Residue swaps in a minibinder against a PadR-family transcription regulator

The surface this binder covers has two main parts. One is a set of helices, loops and strands near the middle of the target's sequence, with exposed tyrosine, histidine and proline side chains. The other is a largely hydrophobic face of the C-terminal helix, together with a loop near the N-terminus. The target is a PadR N-terminal domain-containing transcription regulator, and the binder is an 87-residue protein with three helices.

Target sequence: MGTKADVWQGTLALMILRTLDALGPQHGYGIARRIEQTSGDRLSVNYGTLHPALLKLEQEGAISSEWGQSENGRRAKFYTLTRRGRTEMARASREWAEATAIMARFLGEGGGA

Starting binder sequence: DEDETEDFFDPNDPEEIREELEEMRESMRGYRRFLRRIRRKLAKGSSSSRKARRVAIKEYRSLREEYLILIRNFRKVLRLYRKAKAR

Folding the sequences together gives this model.
């Protein structure tokens, strides 16, 4: 749990974008469950970790939201990938591998090879 | 504000709120550990390239922003917990 969370905190945004691209409009809990399923339980996704990422993406214009009603009648915010979000997803996908490799080496530098 | 829990937990069920608070506490510990690790590597000076240091600084700032938002949201959820317990 902690090791998985420590390594991949910076990739959650990309996974949110990919999930919305695949599913279309979706509420936060649904996004969280899909990410956990596709990660094989390597990522812990909850309100505390997902909600800040959603807020940041919305602030940046990569996703938009509107309030609606879940299948159980509970009030839920539904997120949609914007055109800017699709552009950002494509760019981030290309850059993710390089940035991840750099950070892994940077953080491992002092402990050895 | 309180209505922005979305579908993650029921704001009228104190047990669901408490479980979320515990998960948020764990997440806050993870953020602090990771931020501290990056900060320590940056402070050591290093054999790291200039590009690697720039990437690390950018990641540090991004993660710190997320951490500060998490703290703010924790305080909101804690208020919801206290309200639900008072019923």
């Amino acid at each position: 749990m902690g090791t998985k969370a420590d390594v991949w905190q910076g990739t959650l945004a990309l996974m949110i974008l990919r999930t919305l691209d695949a599913l279309g409009p979706q509420h936060g809990y649904g996004i969280a469950r899909r990410i956990e399923q596709t990660s094989g339980d390597r990522l812990s996704v909850n309100y505390g970790t997902l909600h800040p990422a959603l807020l940041k993406l919305e602030q940046e214009g990569a996703i938009s939201s509107e309030w609606g009603q879940s299948e159980n009648g509970r009030r839920a915010k539904f997120y949609t990938l914007t055109r800017r979000g699709r552009t950002e997803m494509a760019r981030a996908s290309r850059e993710w591998a390089e940035a991840t490799a750099i950070m892994a080496r940077f953080l491992g530098e002092g402990g050895g090879a | 504000d309180e209505d922005e829990t979305e579908d993650f937990f029921d704001p009228n069920d104190p047990e669901e709120i408490r479980e979320e608070l515990e998960e948020m506490r764990e997440s806050m510990r993870g953020y602090r550990r990771f931020l501290r690790r990056i900060r320590r590597k940056l402070a050591k000076g290093s054999s790291s390239s200039r590009k690697a240091r720039r990437v690390a600084i950018k990641e540090y700032r991004s993660l710190r922003e997320e951490y500060l938002i998490l703290i703010r949201n924790f305080r909101k959820v804690l208020r919801l917990y206290r309200k639900a317990k008072a019923r």

All structures and outcomes here come from computation, and none has been measured. Each trial alters the parent sequence, meaning the best design so far, and is compared with it.

Trial 1 is T5→M, in the binder's first helix, where the threonine only grazes the target's Y47. Predicted binding after this swap is better than that of the parent sequence. M5 packs against Y47, probably because its longer, flexible side chain can lie along the ring. Nearby, the binder's E4 gains contacts with the target's H51, K77 and Y79, while the binder's D3 loses a salt bridge to the target's R75. M5 is carried forward.

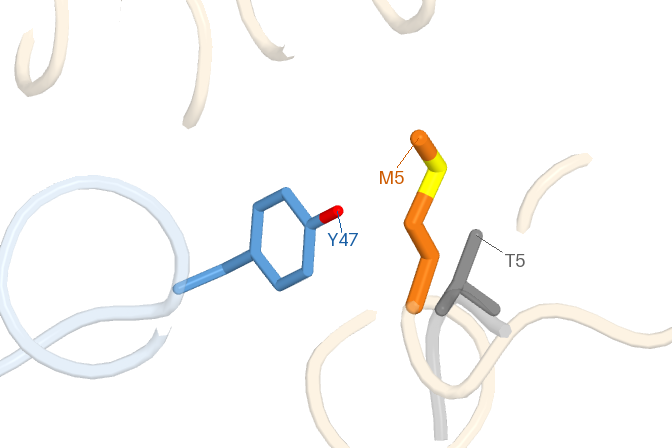
T5→M beside the target's Y47, with the old side chain in gray, the new one in orange and target residues in blue. Throughout, dashed lines are the polar contacts of just the one model drawn; only those that persist from model to model count as bonds in the text.

Trial 2 is F34→M, in the second helix, where the phenylalanine rests against the target's D6 and L107. The modelled interaction with the target suffers badly. The variant has no reliable docked position, so its contacts cannot be read. Methionine is also hydrophobic, which suggests that the ring's size and rigidity matter in this space between the target's N-terminal loop and C-terminal helix. F34 stays.

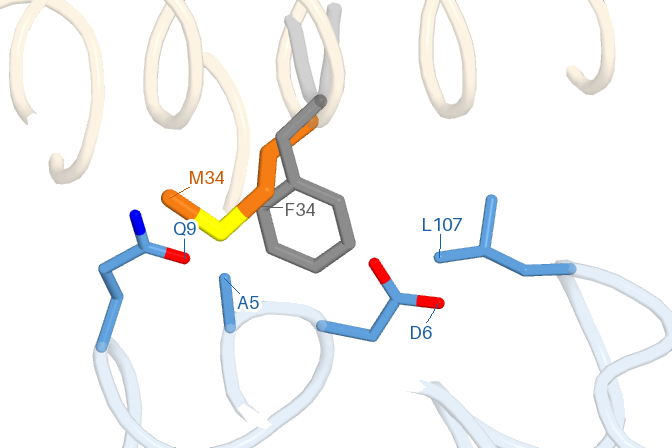
F34→M, with the variant laid onto the earlier design's pose, near the target's A5, D6, Q9 and L107.

Trial 3 is E59→W, in the third helix, where the glutamate lies against the target's M103. According to the structural model, the swap increases binding. W59 keeps M103 and also reaches the target's A99 and T100. A broad indole plausibly suits this mostly nonpolar patch better than a carboxylate does. Elsewhere, the binder's E4 gives up its hydrogen bond to the target's Y79, forming one to H51 and a salt bridge to K77. W59 joins the parent sequence.

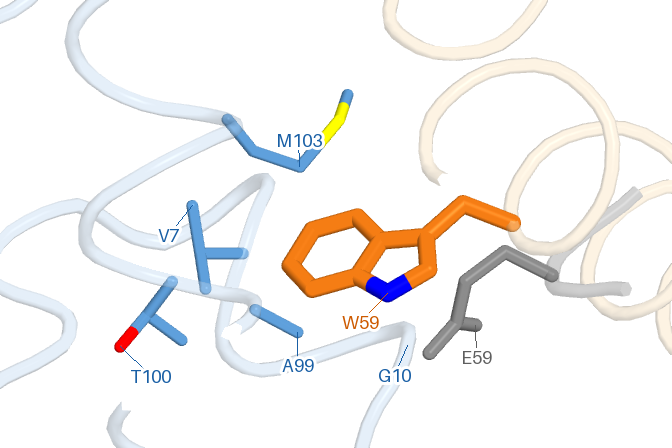
E59→W among the target's V7, G10, A99, T100 and M103.

Trial 4 is F8→K, in the first helix, where the ring nestles among the target's G28, Y29, N46, Y47 and L50. Swap in lysine and the binder is predicted to end up much weaker. The model cannot place this variant on the target with confidence. The likely cause is that a slender, charged side chain is a poor filler for a pocket lined with tyrosines and a leucine. F8 is retained.

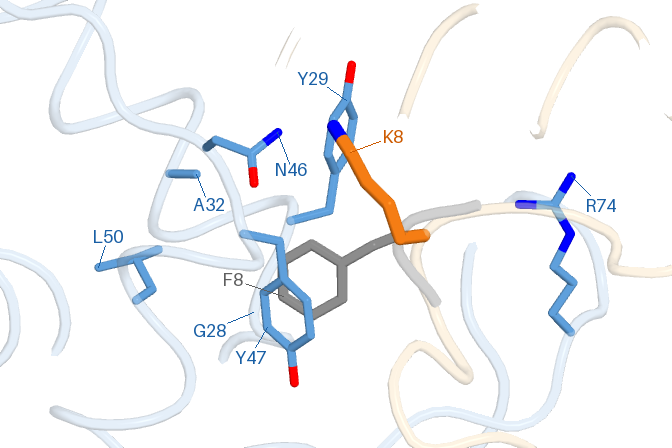
F8→K with the target's G28, Y29, N46, Y47, L50 and neighbouring residues.

Trial 5 pairs I69→Q with V77→W, both in the third helix. The isoleucine touches the target's P52 and the valine its Y47. My read of the prediction is a large loss in affinity. Q69 and W77 keep those same partners, so the contacts do not explain the drop. A polar amide may sit poorly on proline, or tryptophan may be too bulky beside Y47, but the pair cannot be separated. Neither swap is kept.

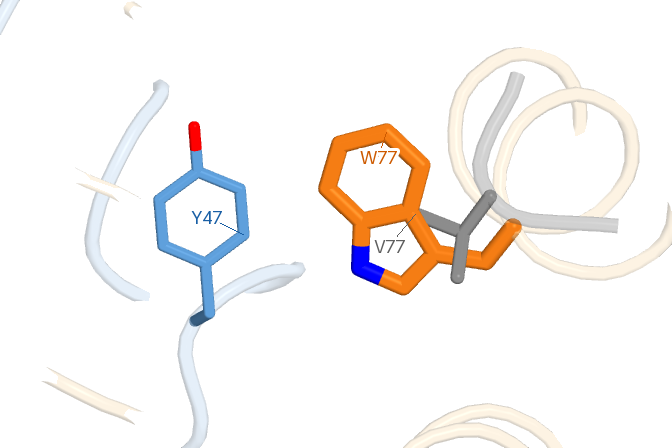
V77→W next to the target's Y47.

Trial 6 combines F8→R with R53→Y. F8 occupies the pocket described above, while R53, in the third helix, only brushes the target's F106. Together the swaps sharply impair modelled binding. Of the pocket residues, R8 touches only Y47, and Y53 stays as marginal as the arginine was. The binder's D7 also loses its hydrogen bond to the target's H27, and its F9 leaves Y47. Given the lysine result, position 8 is the likelier cause, although Y53 may contribute. Both are dropped.

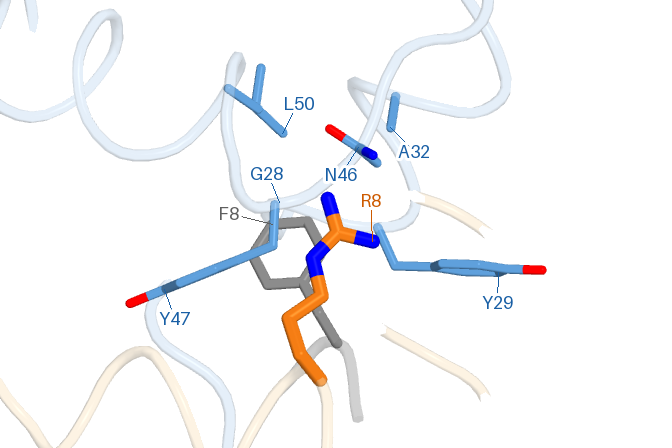
F8→R with the target's G28, Y29, A32, N46, Y47 and L50.

Trial 7 makes E23→K in the second helix and N73→Y in the third. In the parent sequence, E23 hydrogen-bonds to the target's S44 and, through a backbone interaction, to N46, while N73 just skims the target's G48 and P52. Predicted binding is far better than that of the parent sequence. Y73 packs against Y47, G48, H51 and P52 and hydrogen-bonds to H51. K23 keeps the N46 contacts but lacks the bond to S44. The tyrosine looks like the main contributor, since it offers both a broad ring and a polar tip, but neither swap is tested alone here. Both are carried forward.

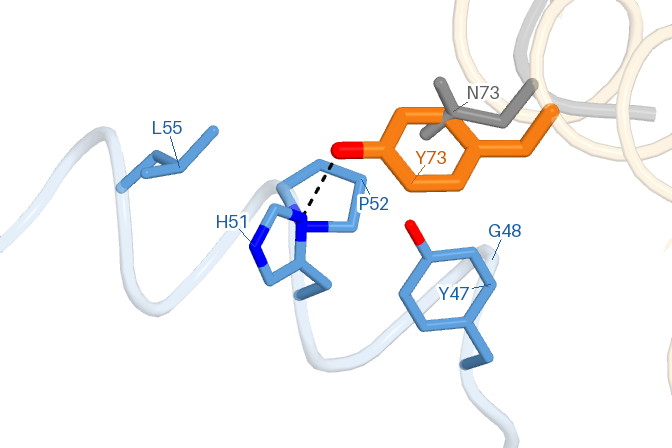
N73→Y against the target's Y47, G48, H51, P52 and L55.

Trial 8 is Y73→E, replacing the ring that spans the target's Y47, G48, H51 and P52. The computed interaction suffers greatly. E73 touches only P52, and the hydrogen bond to H51 is gone. This single swap supports the value of tyrosine here: glutamate can form hydrogen bonds too, but apparently cannot cover the same surface. Y73 remains.

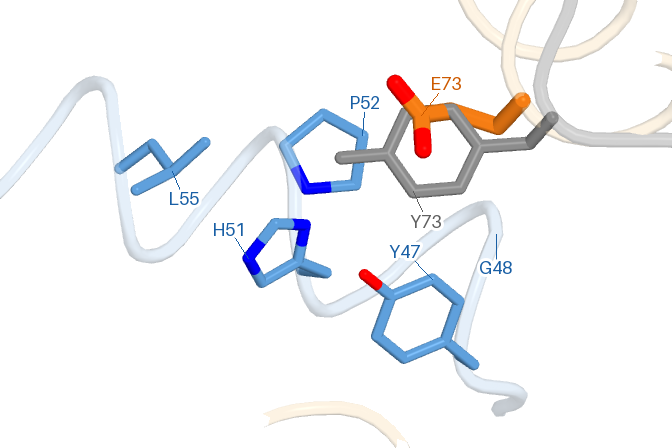
Y73→E with the target's Y47, G48, H51, P52 and L55.

Trial 9 is G30→P, in the second helix, where the glycine is scarcely in contact with the target's A5. According to the structural model, binding is essentially unaffected. P30 has no consistent partner on the target, so there seems to be little to gain or lose. Proline often disrupts helices, although no cost shows here. The parent sequence keeps G30.

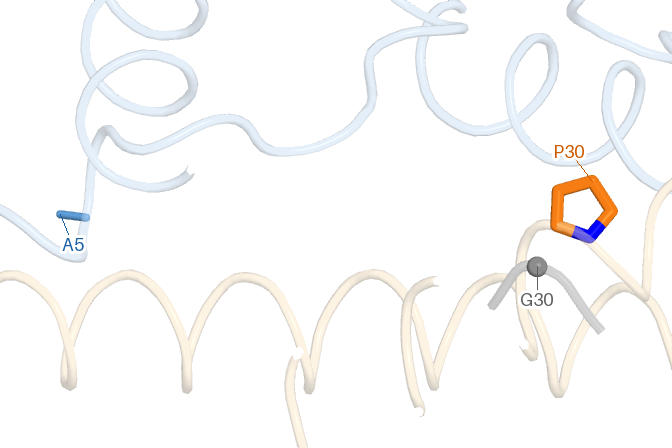
G30→P near the target's A5.

Trial 10 is R37→A, further along the second helix, where the arginine leans on the target's L107. Swap in alanine and the binder is expected to bind much like the parent sequence. A37 hardly reaches L107, so the arginine's contact is probably dispensable, perhaps because the binder's F34 and K41 also cover that leucine. With no gain, the swap is set aside.

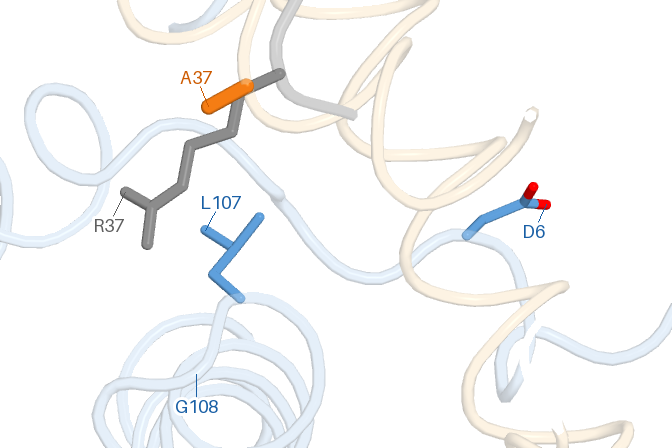
R37→A near the target's D6, L107 and G108.

Trial 11 joins E4→K with A52→W. The binder's E4 packs against the target's H51, W67 and K77, with a hydrogen bond to H51 and a salt bridge to K77. A52, in the third helix, lightly touches the target's I102 and F106. My read of the model is a probable loss in affinity. K4 retains only a faint contact with W67, whereas W52 packs against I102 and R105. Putting a positive charge near K77 may cost more than the tryptophan adds, though their separate effects are unknown. Neither is adopted.

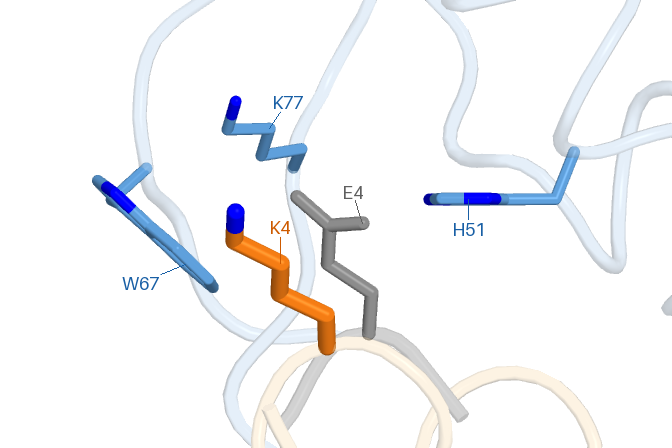
E4→K with the target's H51, W67 and K77.

Trial 12 is K41→N, in the second helix, where the lysine lies across the target's F106 and L107. This swap doesn't appreciably move predicted binding. N41 touches the same residues, suggesting that neither the lysine's charge nor its full length is needed. K41 stays in the parent sequence.

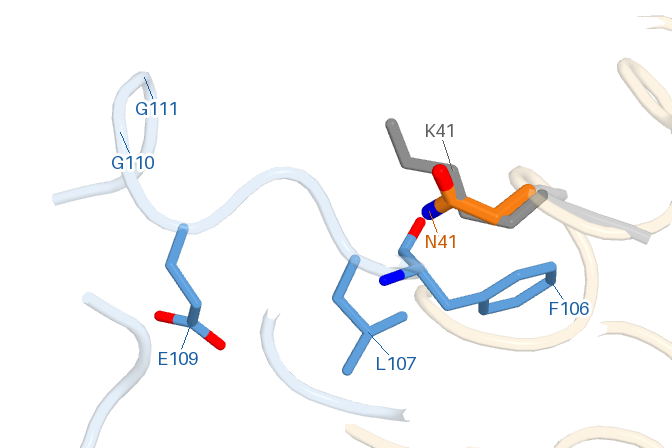
K41→N beside the target's F106, L107 and E109 to G111.

Trial 13 is A56→F, in the third helix, where the alanine's methyl group sits against the target's M103 and F106. Modelled binding is far worse than that of the parent sequence. F56 adds a contact with the target's I102, but the binder's I38 loses M103 and its W59 loses T100. The ring probably props the helices apart, so that a local contact comes at its neighbours' expense. A56 is kept.

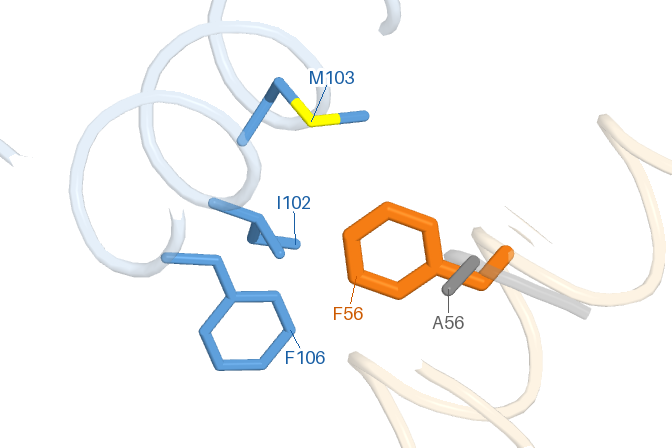
A56→F against the target's I102, M103 and F106.

Trial 14 is F9→Y, in the loop after the first helix, where the phenylalanine packs against the target's Y47. The predicted interaction suffers. Y9 makes no lasting contact with the target, and the binder's V77 also loses Y47. The added hydroxyl may be hard to accommodate in the nonpolar cluster around that ring. F9 is retained.

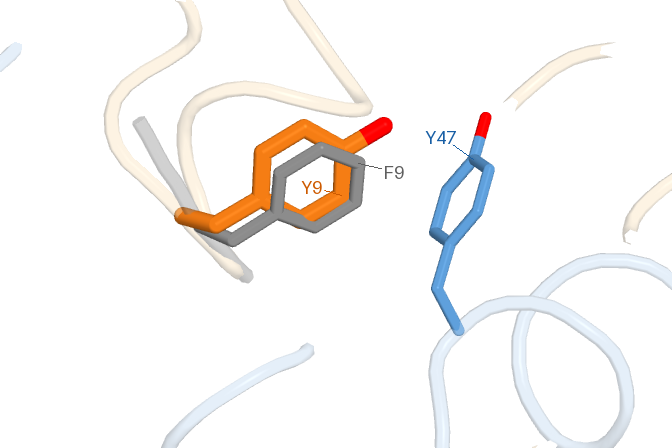
F9→Y next to the target's Y47.

Trial 15 is I69→V, trimming the third-helix side chain that rests on the target's P52. According to the structural model, binding stays about the same. V69 still meets P52, so a smaller hydrophobic side chain appears sufficient. This does not settle what glutamine did in trial 5. The parent sequence keeps I69.

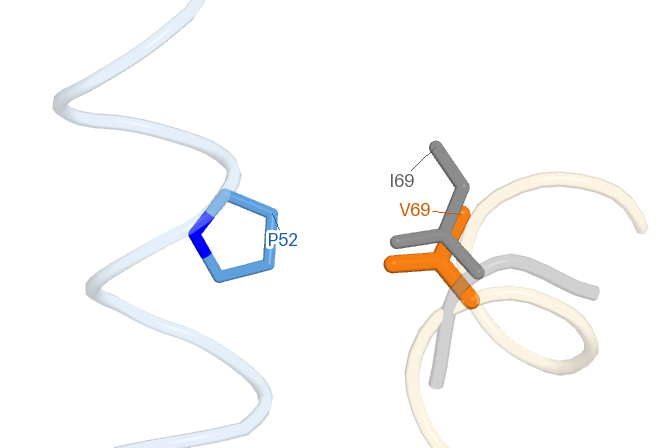
I69→V beside the target's P52.

Trial 16 is A56→K, again at the alanine facing the target's M103 and F106. Swap in lysine and the binder is predicted to end up much weaker. The new side chain touches only F106. The binder's L42 loses F106, and its K51 loses both the salt bridge to the target's E98 and its packing on I102. Since an aromatic and a charged replacement both disturb neighbouring contacts, lack of room is the simplest explanation. A56 stays.

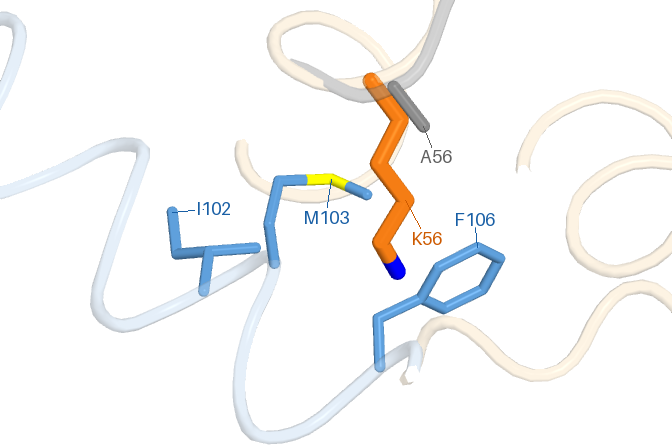
A56→K with the target's I102, M103 and F106.

The best design overall comes from trial 7 and carries T5→M, E23→K, E59→W and N73→Y. It is predicted to bind far better than the starting design, with a confidently modelled interface.

Final binder sequence: DEDEMEDFFDPNDPEEIREELEKMRESMRGYRRFLRRIRRKLAKGSSSSRKARRVAIKWYRSLREEYLILIRYFRKVLRLYRKAKAR

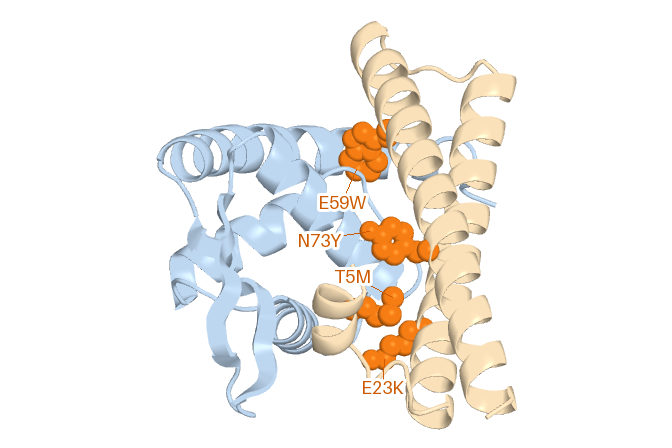
The whole final complex, with the target in pale blue, the binder in pale orange and the side chains that differ from the start as orange spheres.

The predictions favor a binder that surrounds the target's Y47 with hydrophobic and aromatic side chains. That means methionine at binder position 5, phenylalanine at 8 in the pocket with the target's G28 and L50, phenylalanine rather than tyrosine at 9, and tyrosine at 73, reaching across to the target's H51 and P52. Isoleucine or valine serves at 69. Glutamate at 4 seems well matched to the target's H51 and K77, though that evidence comes from a paired swap.

Along the target's C-terminal helix, the predictions favor phenylalanine at binder position 34 against L107, tryptophan at 59 over A99, T100 and M103, and a small alanine at 56 against M103 and F106. Binder positions 30, 37 and 41 tolerate the swaps tried. The changes to avoid are a positive charge at 8, glutamate at 73, methionine in place of the ring at 34, large side chains at 56, and the combination of glutamine at 69 with tryptophan at 77.